Antibody Fv variants against acyl carrier protein

This site posed the problem of binding a surface crowded with carboxylates while also covering the few nonpolar side chains among them. Acidic groups are costly to bury without polar partners, whereas exposed leucine and valine call for close hydrophobic packing. The target was acyl carrier protein from Picosynechococcus sp. All structures and binding outcomes were computed predictions, and none was measured.

Target sequence: MNQEIFDKIKNIIVDQLDVDADSVSPESNFISDLDADSLDTVELVMAFEEEFDIDIPDDVAEKITTVGEAVNIIAEKTGAN

Starting Fv: VH: QVQLQESGPGLVKPSETLSLTCTVSGFSFKIRIVHWVRQAPGKGLEWLGVISRLGLTVYNTPFTSRLTISVDTSKNQFSLKLSSVTAADTAVYYCARLVSQDGGHWGQGTLVTVSS VL: EIVLTQSPDFQSVTPKEKVTITCRASQSVSSNLHWYQQKPDQSPKLLIKHASKSVSGIPSRFSGSGSGTDFTLTINSLEAEDAATYYCQQSFQLPETFGQGTKLEIK

Backbone model:
């Protein structure tokens, strides 16, 4: 898991979901652990795309459930593996 | 300690536009996703729509032609407009954050009566 | 649209009894199902989130279970103050939806 990507998206998550930073870990589920609703998840993906200058297709975005999964997809899209 | 409060006129004439404001306040009053829900007298809860901080909206299907939800981040306010109202639109209207880490947050609700 | 059907619509209950209310979704909502309590002339109050997760300030006699399409709210020792209408709500798919409500009254 890419730590630099994790740290950047953690900051985005804390800002947009208004959650405690300590509650954000790679295992955190956006919906059940961080209380994002479906509109929150759409906006988070848009913020990730903007931050990393990538495109995350809707069918890929729909399958992201944990913070770690988001990190891995961003790492793949940016070549930062 | 996020607080939501609905405001607007309690009486609206048929065929006119119902217009409500939801003000978000509290110690850390960062605007987040807000839902609008209504409840006709003696009836259940009806989800109307949702808006994000960035103005992205989704409306319940029966309301797509009449409902407008908007946000003014400079005033920490959300707005709801429902056009062409009838007596069937008489209800208590709520703005809410339905689920969050510190629980749900609902406004007190405001009764809007549609009557001549 | 995902339809949530609660059962029963109405139940007259005795204090100290265990009460169960069910919510059935027309298609899977995973665990994105929440329970609310509403007393007369009050706003709804969140009781259980994500099917079974506790909410701060809610008495421990309230619990939730289920996933997919079948969900249950349980009140393990009913108190008189629990007389209210209870709603399930799904947040899995937009538009979000509520169940029709279950009214509990004290015998």
């Amino acid at each position: 898991m890419n730590q630099e990507i994790f740290d950047k998206i953690k900051n985005i998550i804390v800002d947009q979901l208004d959650v405690d930073a300590d509650s954000v870990s790679p295992e955190s589920n956006f919906i059940s652990d961080l209380d994002a609703d479906s509109l929150d998840t759409v906006e988070l993906v848009m913020a990730f795309e903007e931050e990393f200058d990538i495109d995350i297709p809707d069918d890929v975005a729909e399958k992201i459930t944990t913070v770690g999964e988001a990190v891995n997809i961003i790492a793949e899209k940016t070549g930062a593996n | 300690q996020v607080q939501l409060q609905e405001s607007g006129p309690g009486l609206v004439k048929p065929s006119e536009t119902l217009s409500l404001t939801c003000t978000v306040s509290g110690f850390s009053f960062k605007i987040r996703i807000v839902h609008w829900v209504r409840q006709a007298p003696g009836k259940g809860l009806e989800w109307l729509g949702v808006i994000s901080r960035l103005g992205l909206t989704v409306y319940n299907t029966p309301f797509t032609s009449r409902l407008t939800i908007s946000v003014d981040t400079s005033k920490n306010q959300f707005s709801l407009k429902l056009s062409s109202v009838t007596a069937a639109d008489t209800a208590v209207y709520y703005c809410a954050r339905l689920v969050s880490q510190d629980g749900g947050h609902w406004g007190q609700g405001t009764l809007v009566t549609v009557s001549s | 649209e995902i339809v949530l059907t609660q059962s029963p619509d109405f139940q007259s209950v005795t204090p100290k009894e265990k009460v169960t209310i069910t919510c059935r979704a027309s298609q899977s909502v995973s665990s994105n199902l929440h329970w609310y309590q509403q007393k007369p002339d009050q706003s709804p109050k969140l009781l259980i989130k994500h099917a079974s997760k506790s909410v701060s300030g809610i008495p421990s006699r309230f619990s939730g279970s289920g996933s997919g399409t079948d969900f249950t709210l349980t009140i393990n020792s009913l108190e008189a103050e629990d007389a209210a209408t209870y709603y399930c709500q799904q947040s899995f798919q937009l538009p979000e939806t509520f169940g029709q409500g279950t009214k509990l009254e004290i015998k």

Residues were numbered sequentially along each chain, without an antibody numbering scheme. Each variant was made from, and ranked against, the best design so far, called the incumbent.

1. Heavy-chain p.Ser52Arg replaced a CDR-H2 serine that lay against target Leu39 and Glu43 and hydrogen-bonded to the latter. The variant was far inferior by the score, and the starting design remained the incumbent. No reliable binding geometry emerged. Although arginine could in principle pair with the glutamate, it probably needed more room than this position offered.

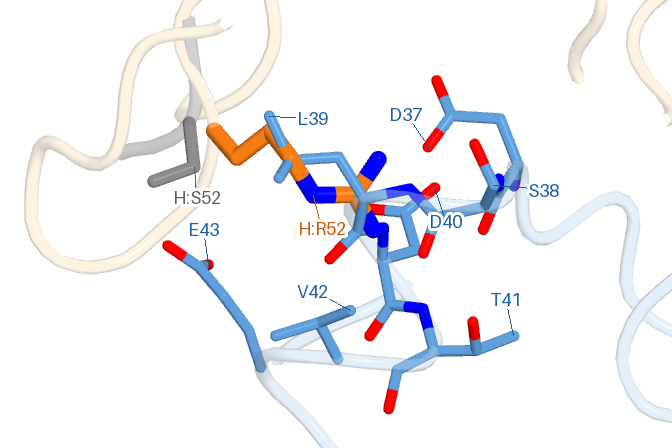
Heavy-chain p.Ser52Arg is overlaid on the earlier pose near target Leu39, Asp40 and Glu43, with the old side chain gray, the new one orange and target residues blue. The close-ups each come from a single predicted structure, whose polar contacts are dashed; only those that persist from model to model count as bonds in the text.

2. Heavy-chain p.Leu54Asn put an amide in place of a CDR-H2 leucine that rested on target Glu43. The modelled interface was essentially unchanged in quality, so the substitution was not kept. Asparagine maintained the contact and added a hydrogen bond to Glu43, while heavy-chain Ser52 lost its packing against target Leu39. The gain and loss may have cancelled.

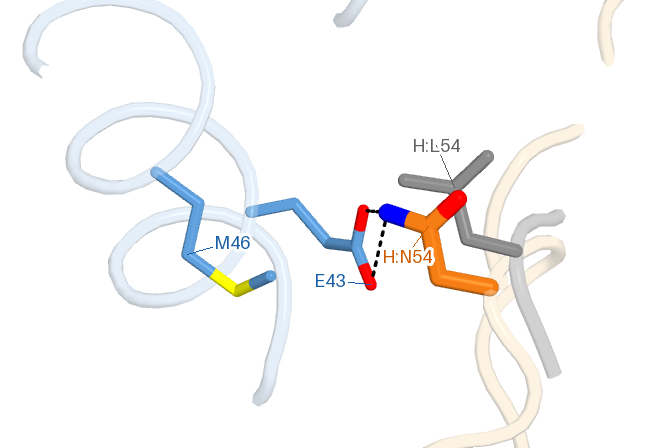
Heavy-chain p.Leu54Asn is shown beside target Glu43 and Met46.

3. Light-chain p.His50Asn altered a CDR-L2 histidine that touched target Ile31 and Ser32 and hydrogen-bonded to Asp35 and the Ile31 backbone. The modelled interface deteriorated sharply, and the Fv could not be placed with confidence. Asparagine presumably lacked the reach and flat surface that had let the ring serve these partners together.

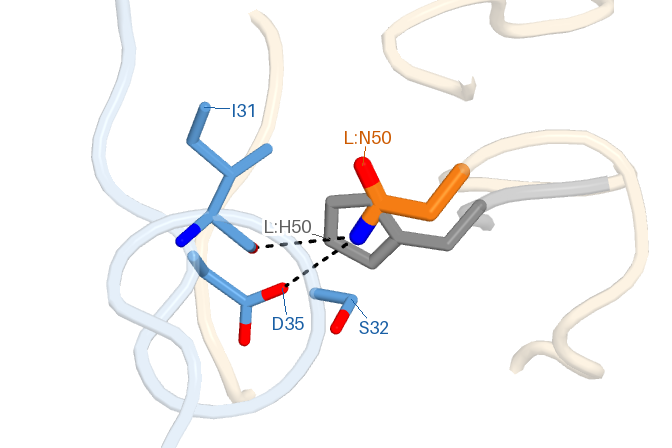
Light-chain p.His50Asn is shown with target Ile31, Ser32 and Asp35.

4. Heavy-chain p.Gln101Tyr introduced an aromatic ring into CDR-H3. The glutamine had contacted target Val19, with hydrogen bonds to Ser23 and, through its own backbone, to Asp35. By the score, this variant fell far below the incumbent. Its contacts could not be established, but a rigid ring may have fitted poorly where a slender, flexible amide had sat.

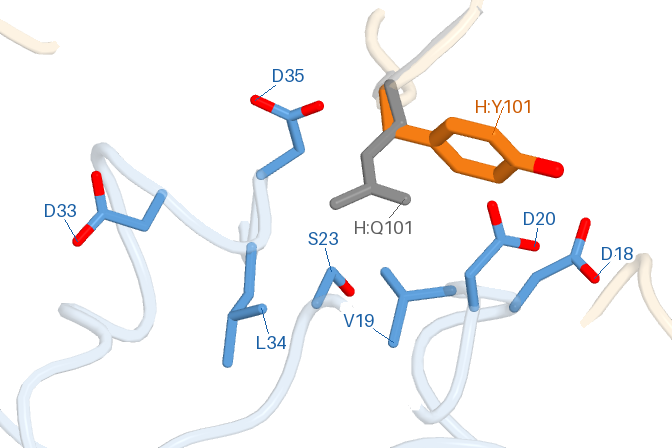
Heavy-chain p.Gln101Tyr appears among target Val19, Asp20, Ser23 and Asp35.

5. Light-chain p.Glu96Leu removed a CDR-L3 negative charge that sat close to the similarly charged target Asp37. The result was greatly inferior by the score, with no dependable model of the complex. The known contacts did not explain this. The glutamate may have supported the surrounding antibody loops despite its apparent repulsion from the target.

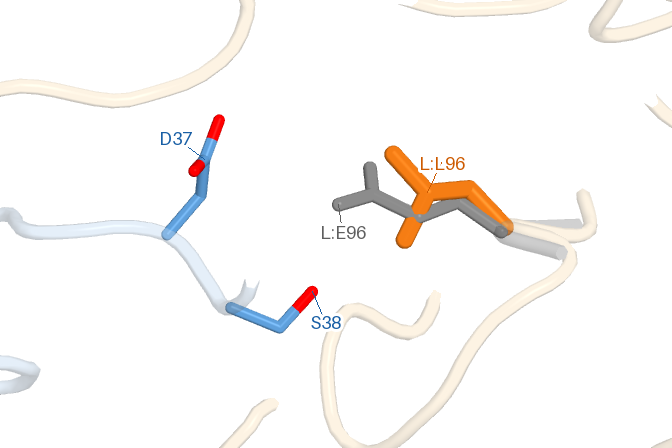
Light-chain p.Glu96Leu is superimposed on the earlier pose beside target Asp37 and Ser38.

6. Heavy-chain p.Val99Asn placed a polar group in CDR-H3 where valine had leaned against target Asp35. A large deterioration of the modelled interface followed, and the binding arrangement was left uncertain. The compact, branched valine may have shaped the loop in a way that asparagine could not.

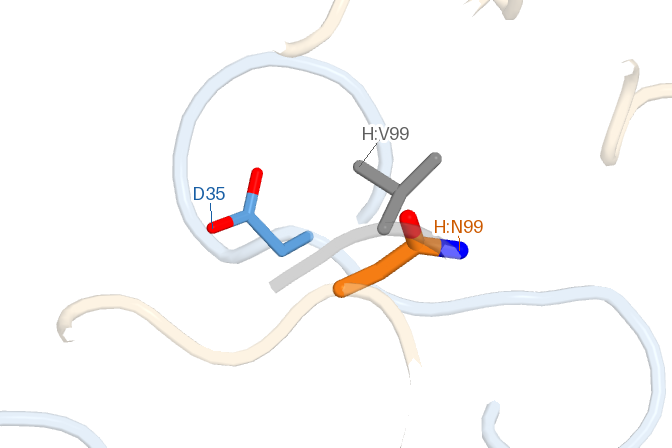
Heavy-chain p.Val99Asn is drawn next to target Asp35.

7. Light-chain p.Leu94Glu put a carboxylate in CDR-L3 where leucine had touched target Ser38. The modelled interface improved greatly, and this variant became the incumbent. Glutamate formed a hydrogen bond with Ser38, although it also brought negative charge near target Asp37. Giving the serine a polar partner apparently outweighed that repulsion.

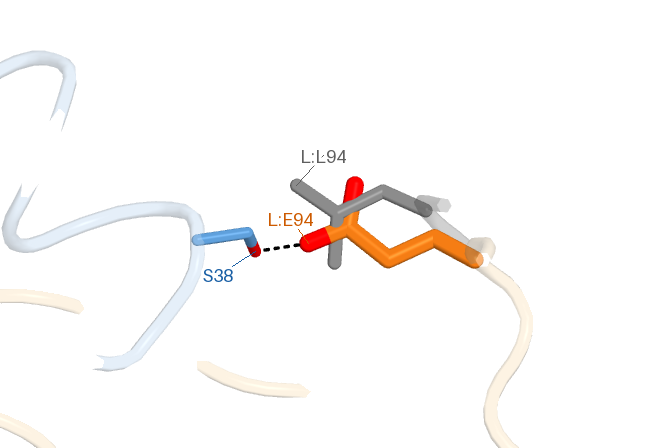
Light-chain p.Leu94Glu is drawn next to target Ser38.

8. Heavy-chain p.Ser52Tyr, made with light-chain Glu94 in place, enlarged the serine that contacted target Leu39 and hydrogen-bonded to Glu43. The variant proved far inferior by the score and gave no trustworthy pose. Together with the arginine result, this suggested a tight space, where a hydroxyl was useful only on a short side chain.

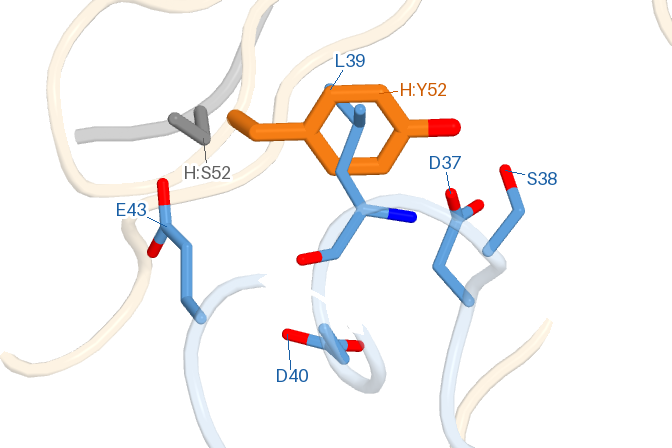
Heavy-chain p.Ser52Tyr is overlaid on the earlier pose near target Leu39, Asp40 and Glu43.

9. Heavy-chain p.Leu54Tyr exchanged the leucine lying on target Glu43 for a larger aromatic residue. The modelled interface deteriorated, and leucine stayed. Tyrosine still touched Glu43, heavy-chain Ser52 gained packing there, and heavy-chain Arg32 gained a hydrogen bond to the target Gln16 backbone. These additions did not account for the decline; since asparagine had been tolerated, bulk was a possible cause.

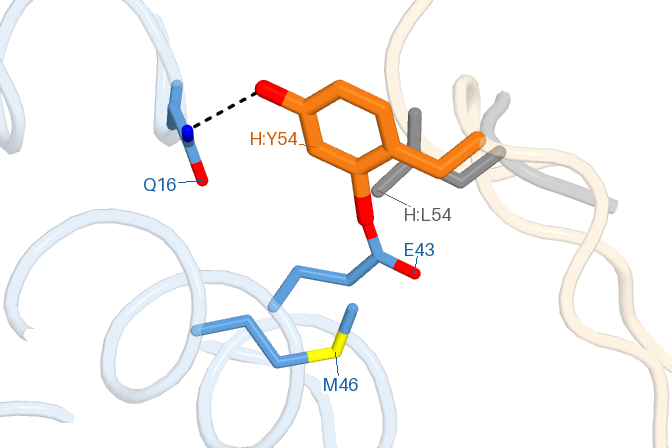
Heavy-chain p.Leu54Tyr is shown with target Gln16, Glu43 and Met46.

10. Heavy-chain p.Ile33Val trimmed one carbon from a CDR-H1 residue nestled against target Asp37, Leu39 and Asp40. This variant was superior by the score and took over as incumbent. Valine kept the same partners, while CDR-H2 contacts shifted. Heavy-chain Leu54 gained a backbone hydrogen bond to target Glu43 and contact with Met46, and heavy-chain Leu56 traded target Glu43 for Val42. The smaller residue probably let the neighbouring loop settle against the nonpolar part of the helix.

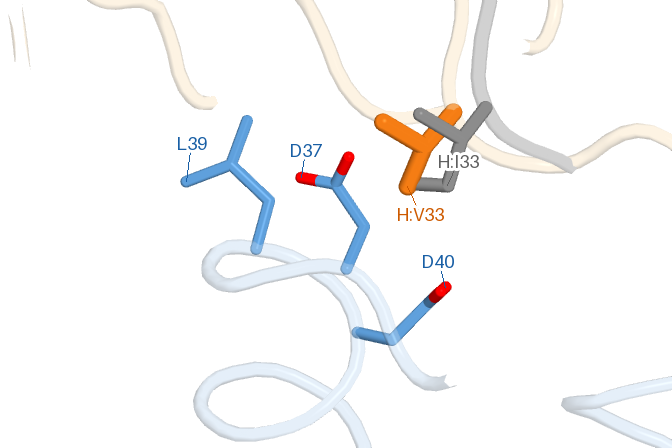
Heavy-chain p.Ile33Val appears beside target Asp37, Leu39 and Asp40.

11. Heavy-chain p.Ser100Gly removed the side chain of a CDR-H3 serine that only grazed target Asp35. Relative to the new incumbent, the modelled interface deteriorated severely, and no convincing placement was found. So slight a contact hardly explained the loss. Glycine may instead have loosened the loop carrying heavy-chain Val99 and Gln101.

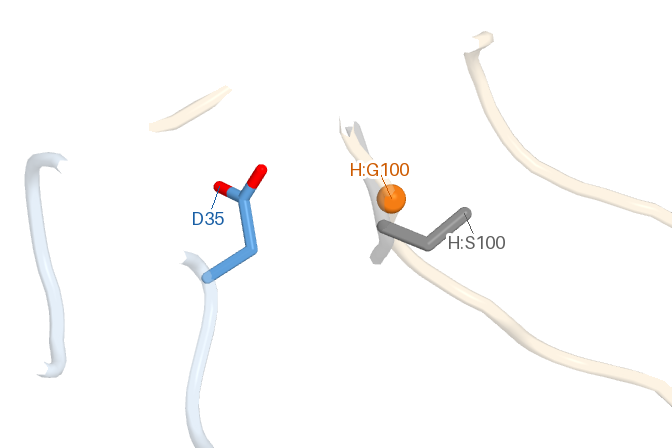
Heavy-chain p.Ser100Gly is shown near target Asp35.

12. Heavy-chain p.Val33Arg brought positive charge to the position where valine met target Asp37, Leu39 and Asp40. By the score it was far inferior, and valine was retained. Arginine did form salt bridges with both aspartates, and other gains included one between heavy-chain Arg53 and target Asp15. However, the hydrogen bonds from heavy-chain His35 to target Asp37 and from the heavy-chain Leu54 backbone to target Glu43 disappeared, as did packing between heavy-chain Lys30 and target Asp18. Fit seemed to matter more here than charge pairing.

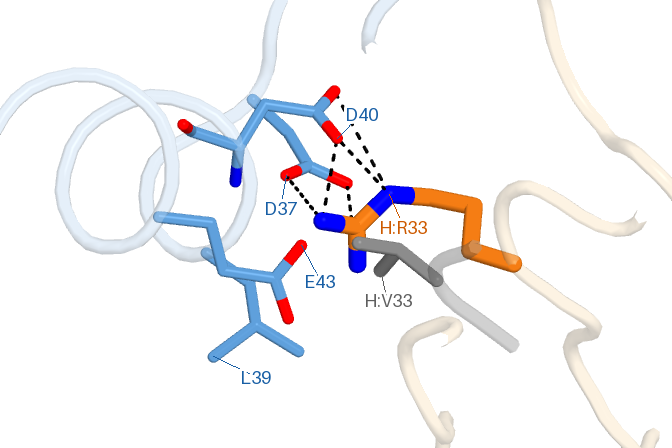
Heavy-chain p.Val33Arg appears with target Asp37, Leu39, Asp40 and Glu43.

13. Heavy-chain p.Gln101Leu made this CDR-H3 side chain nonpolar. In the incumbent, glutamine touched target Val19 and hydrogen-bonded to Ser23 and the Asp20 backbone, while its own backbone bonded to Asp35. The modelled interface deteriorated steeply, leaving no pose that could be interpreted. Leucine could not reproduce the amide's hydrogen bonds, a likely reason for the loss.

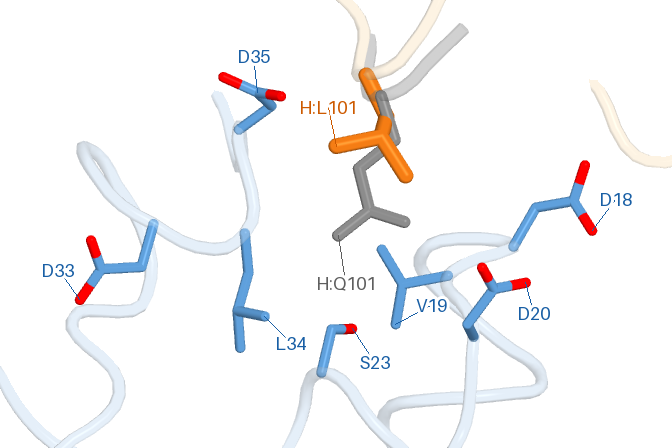
Heavy-chain p.Gln101Leu is drawn among target Val19, Asp20, Ser23 and Asp35.

14. Heavy-chain p.Leu56Tyr replaced the CDR-H2 leucine covering target Leu39 and Val42. The variant was about level by the score, and the incumbent stood. Tyrosine lay against target Glu43 and Met46 instead, apparently exchanging one patch of the helix for another of similar value.

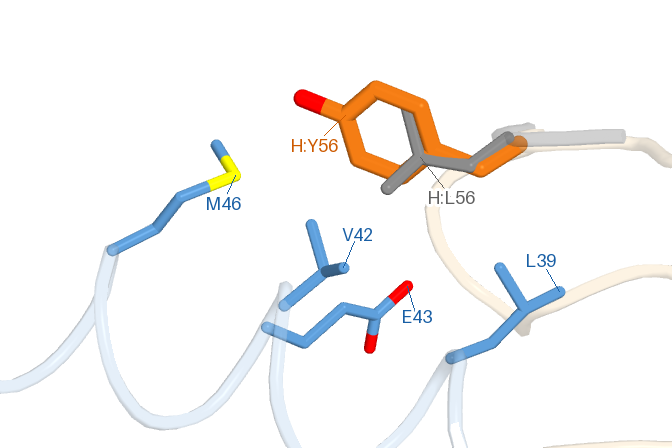
Heavy-chain p.Leu56Tyr is shown with target Leu39, Val42, Glu43 and Met46.

15. Heavy-chain p.Gln101Arg substituted a longer, cationic side chain for the glutamine that engaged target Val19, Asp20, Ser23 and Asp35. It was inferior by the score, though the drop was smaller than with tyrosine or leucine. Arginine preserved the Val19 contact and the backbone bond to Asp35 but lost the bonds to Asp20 and Ser23. All three replacements thus pointed to a preference for glutamine's particular length and bonding geometry.

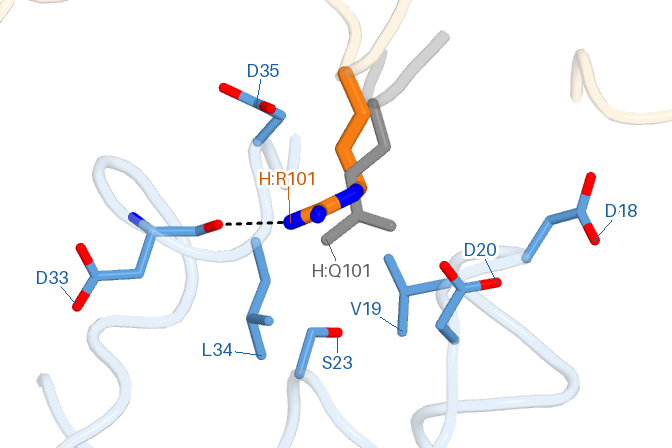
Heavy-chain p.Gln101Arg is shown among target Val19, Asp20, Ser23 and Asp35.

The best design overall was variant 10, which carried light-chain p.Leu94Glu and heavy-chain p.Ile33Val. It was far superior to the start by the score, although its interface was predicted with only moderate confidence.

Final Fv: VH: QVQLQESGPGLVKPSETLSLTCTVSGFSFKIRVVHWVRQAPGKGLEWLGVISRLGLTVYNTPFTSRLTISVDTSKNQFSLKLSSVTAADTAVYYCARLVSQDGGHWGQGTLVTVSS VL: EIVLTQSPDFQSVTPKEKVTITCRASQSVSSNLHWYQQKPDQSPKLLIKHASKSVSGIPSRFSGSGSGTDFTLTINSLEAEDAATYYCQQSFQEPETFGQGTKLEIK

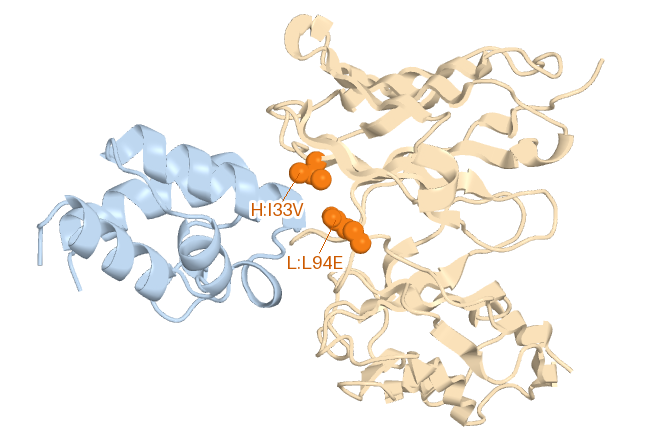
The whole final complex is shown with the target pale blue, the binder pale orange and the side chains that differ from the start as orange spheres.

Along the target stretch from Asp37 to Met46, the predictions favored compact residues: valine at heavy-chain 33 and serine at heavy-chain 52, with heavy-chain Leu54 and Leu56 covering the helix. Those leucines were more permissive, accepting asparagine and tyrosine respectively without benefit. Opposite target Ser38, the predictions preferred a hydrogen-bonding glutamate at light-chain 94. Around target Asp35, they favored the ring of light-chain His50 and an intact heavy-chain Val99, Ser100 and Gln101, with the amide reaching target Asp20 and Ser23.

Heavy-chain Lys30 and Arg97 and light-chain Lys49 and Lys53 supplied modelled salt bridges, though none was varied. The predictions argued against arginine at heavy-chain 33, 52 or 101, tyrosine at heavy-chain 52, 54 or 101, and leucine in place of light-chain Glu96. On this acidic surface, predicted binding benefited more from close fit and well-placed hydrogen bonds than from added positive charge.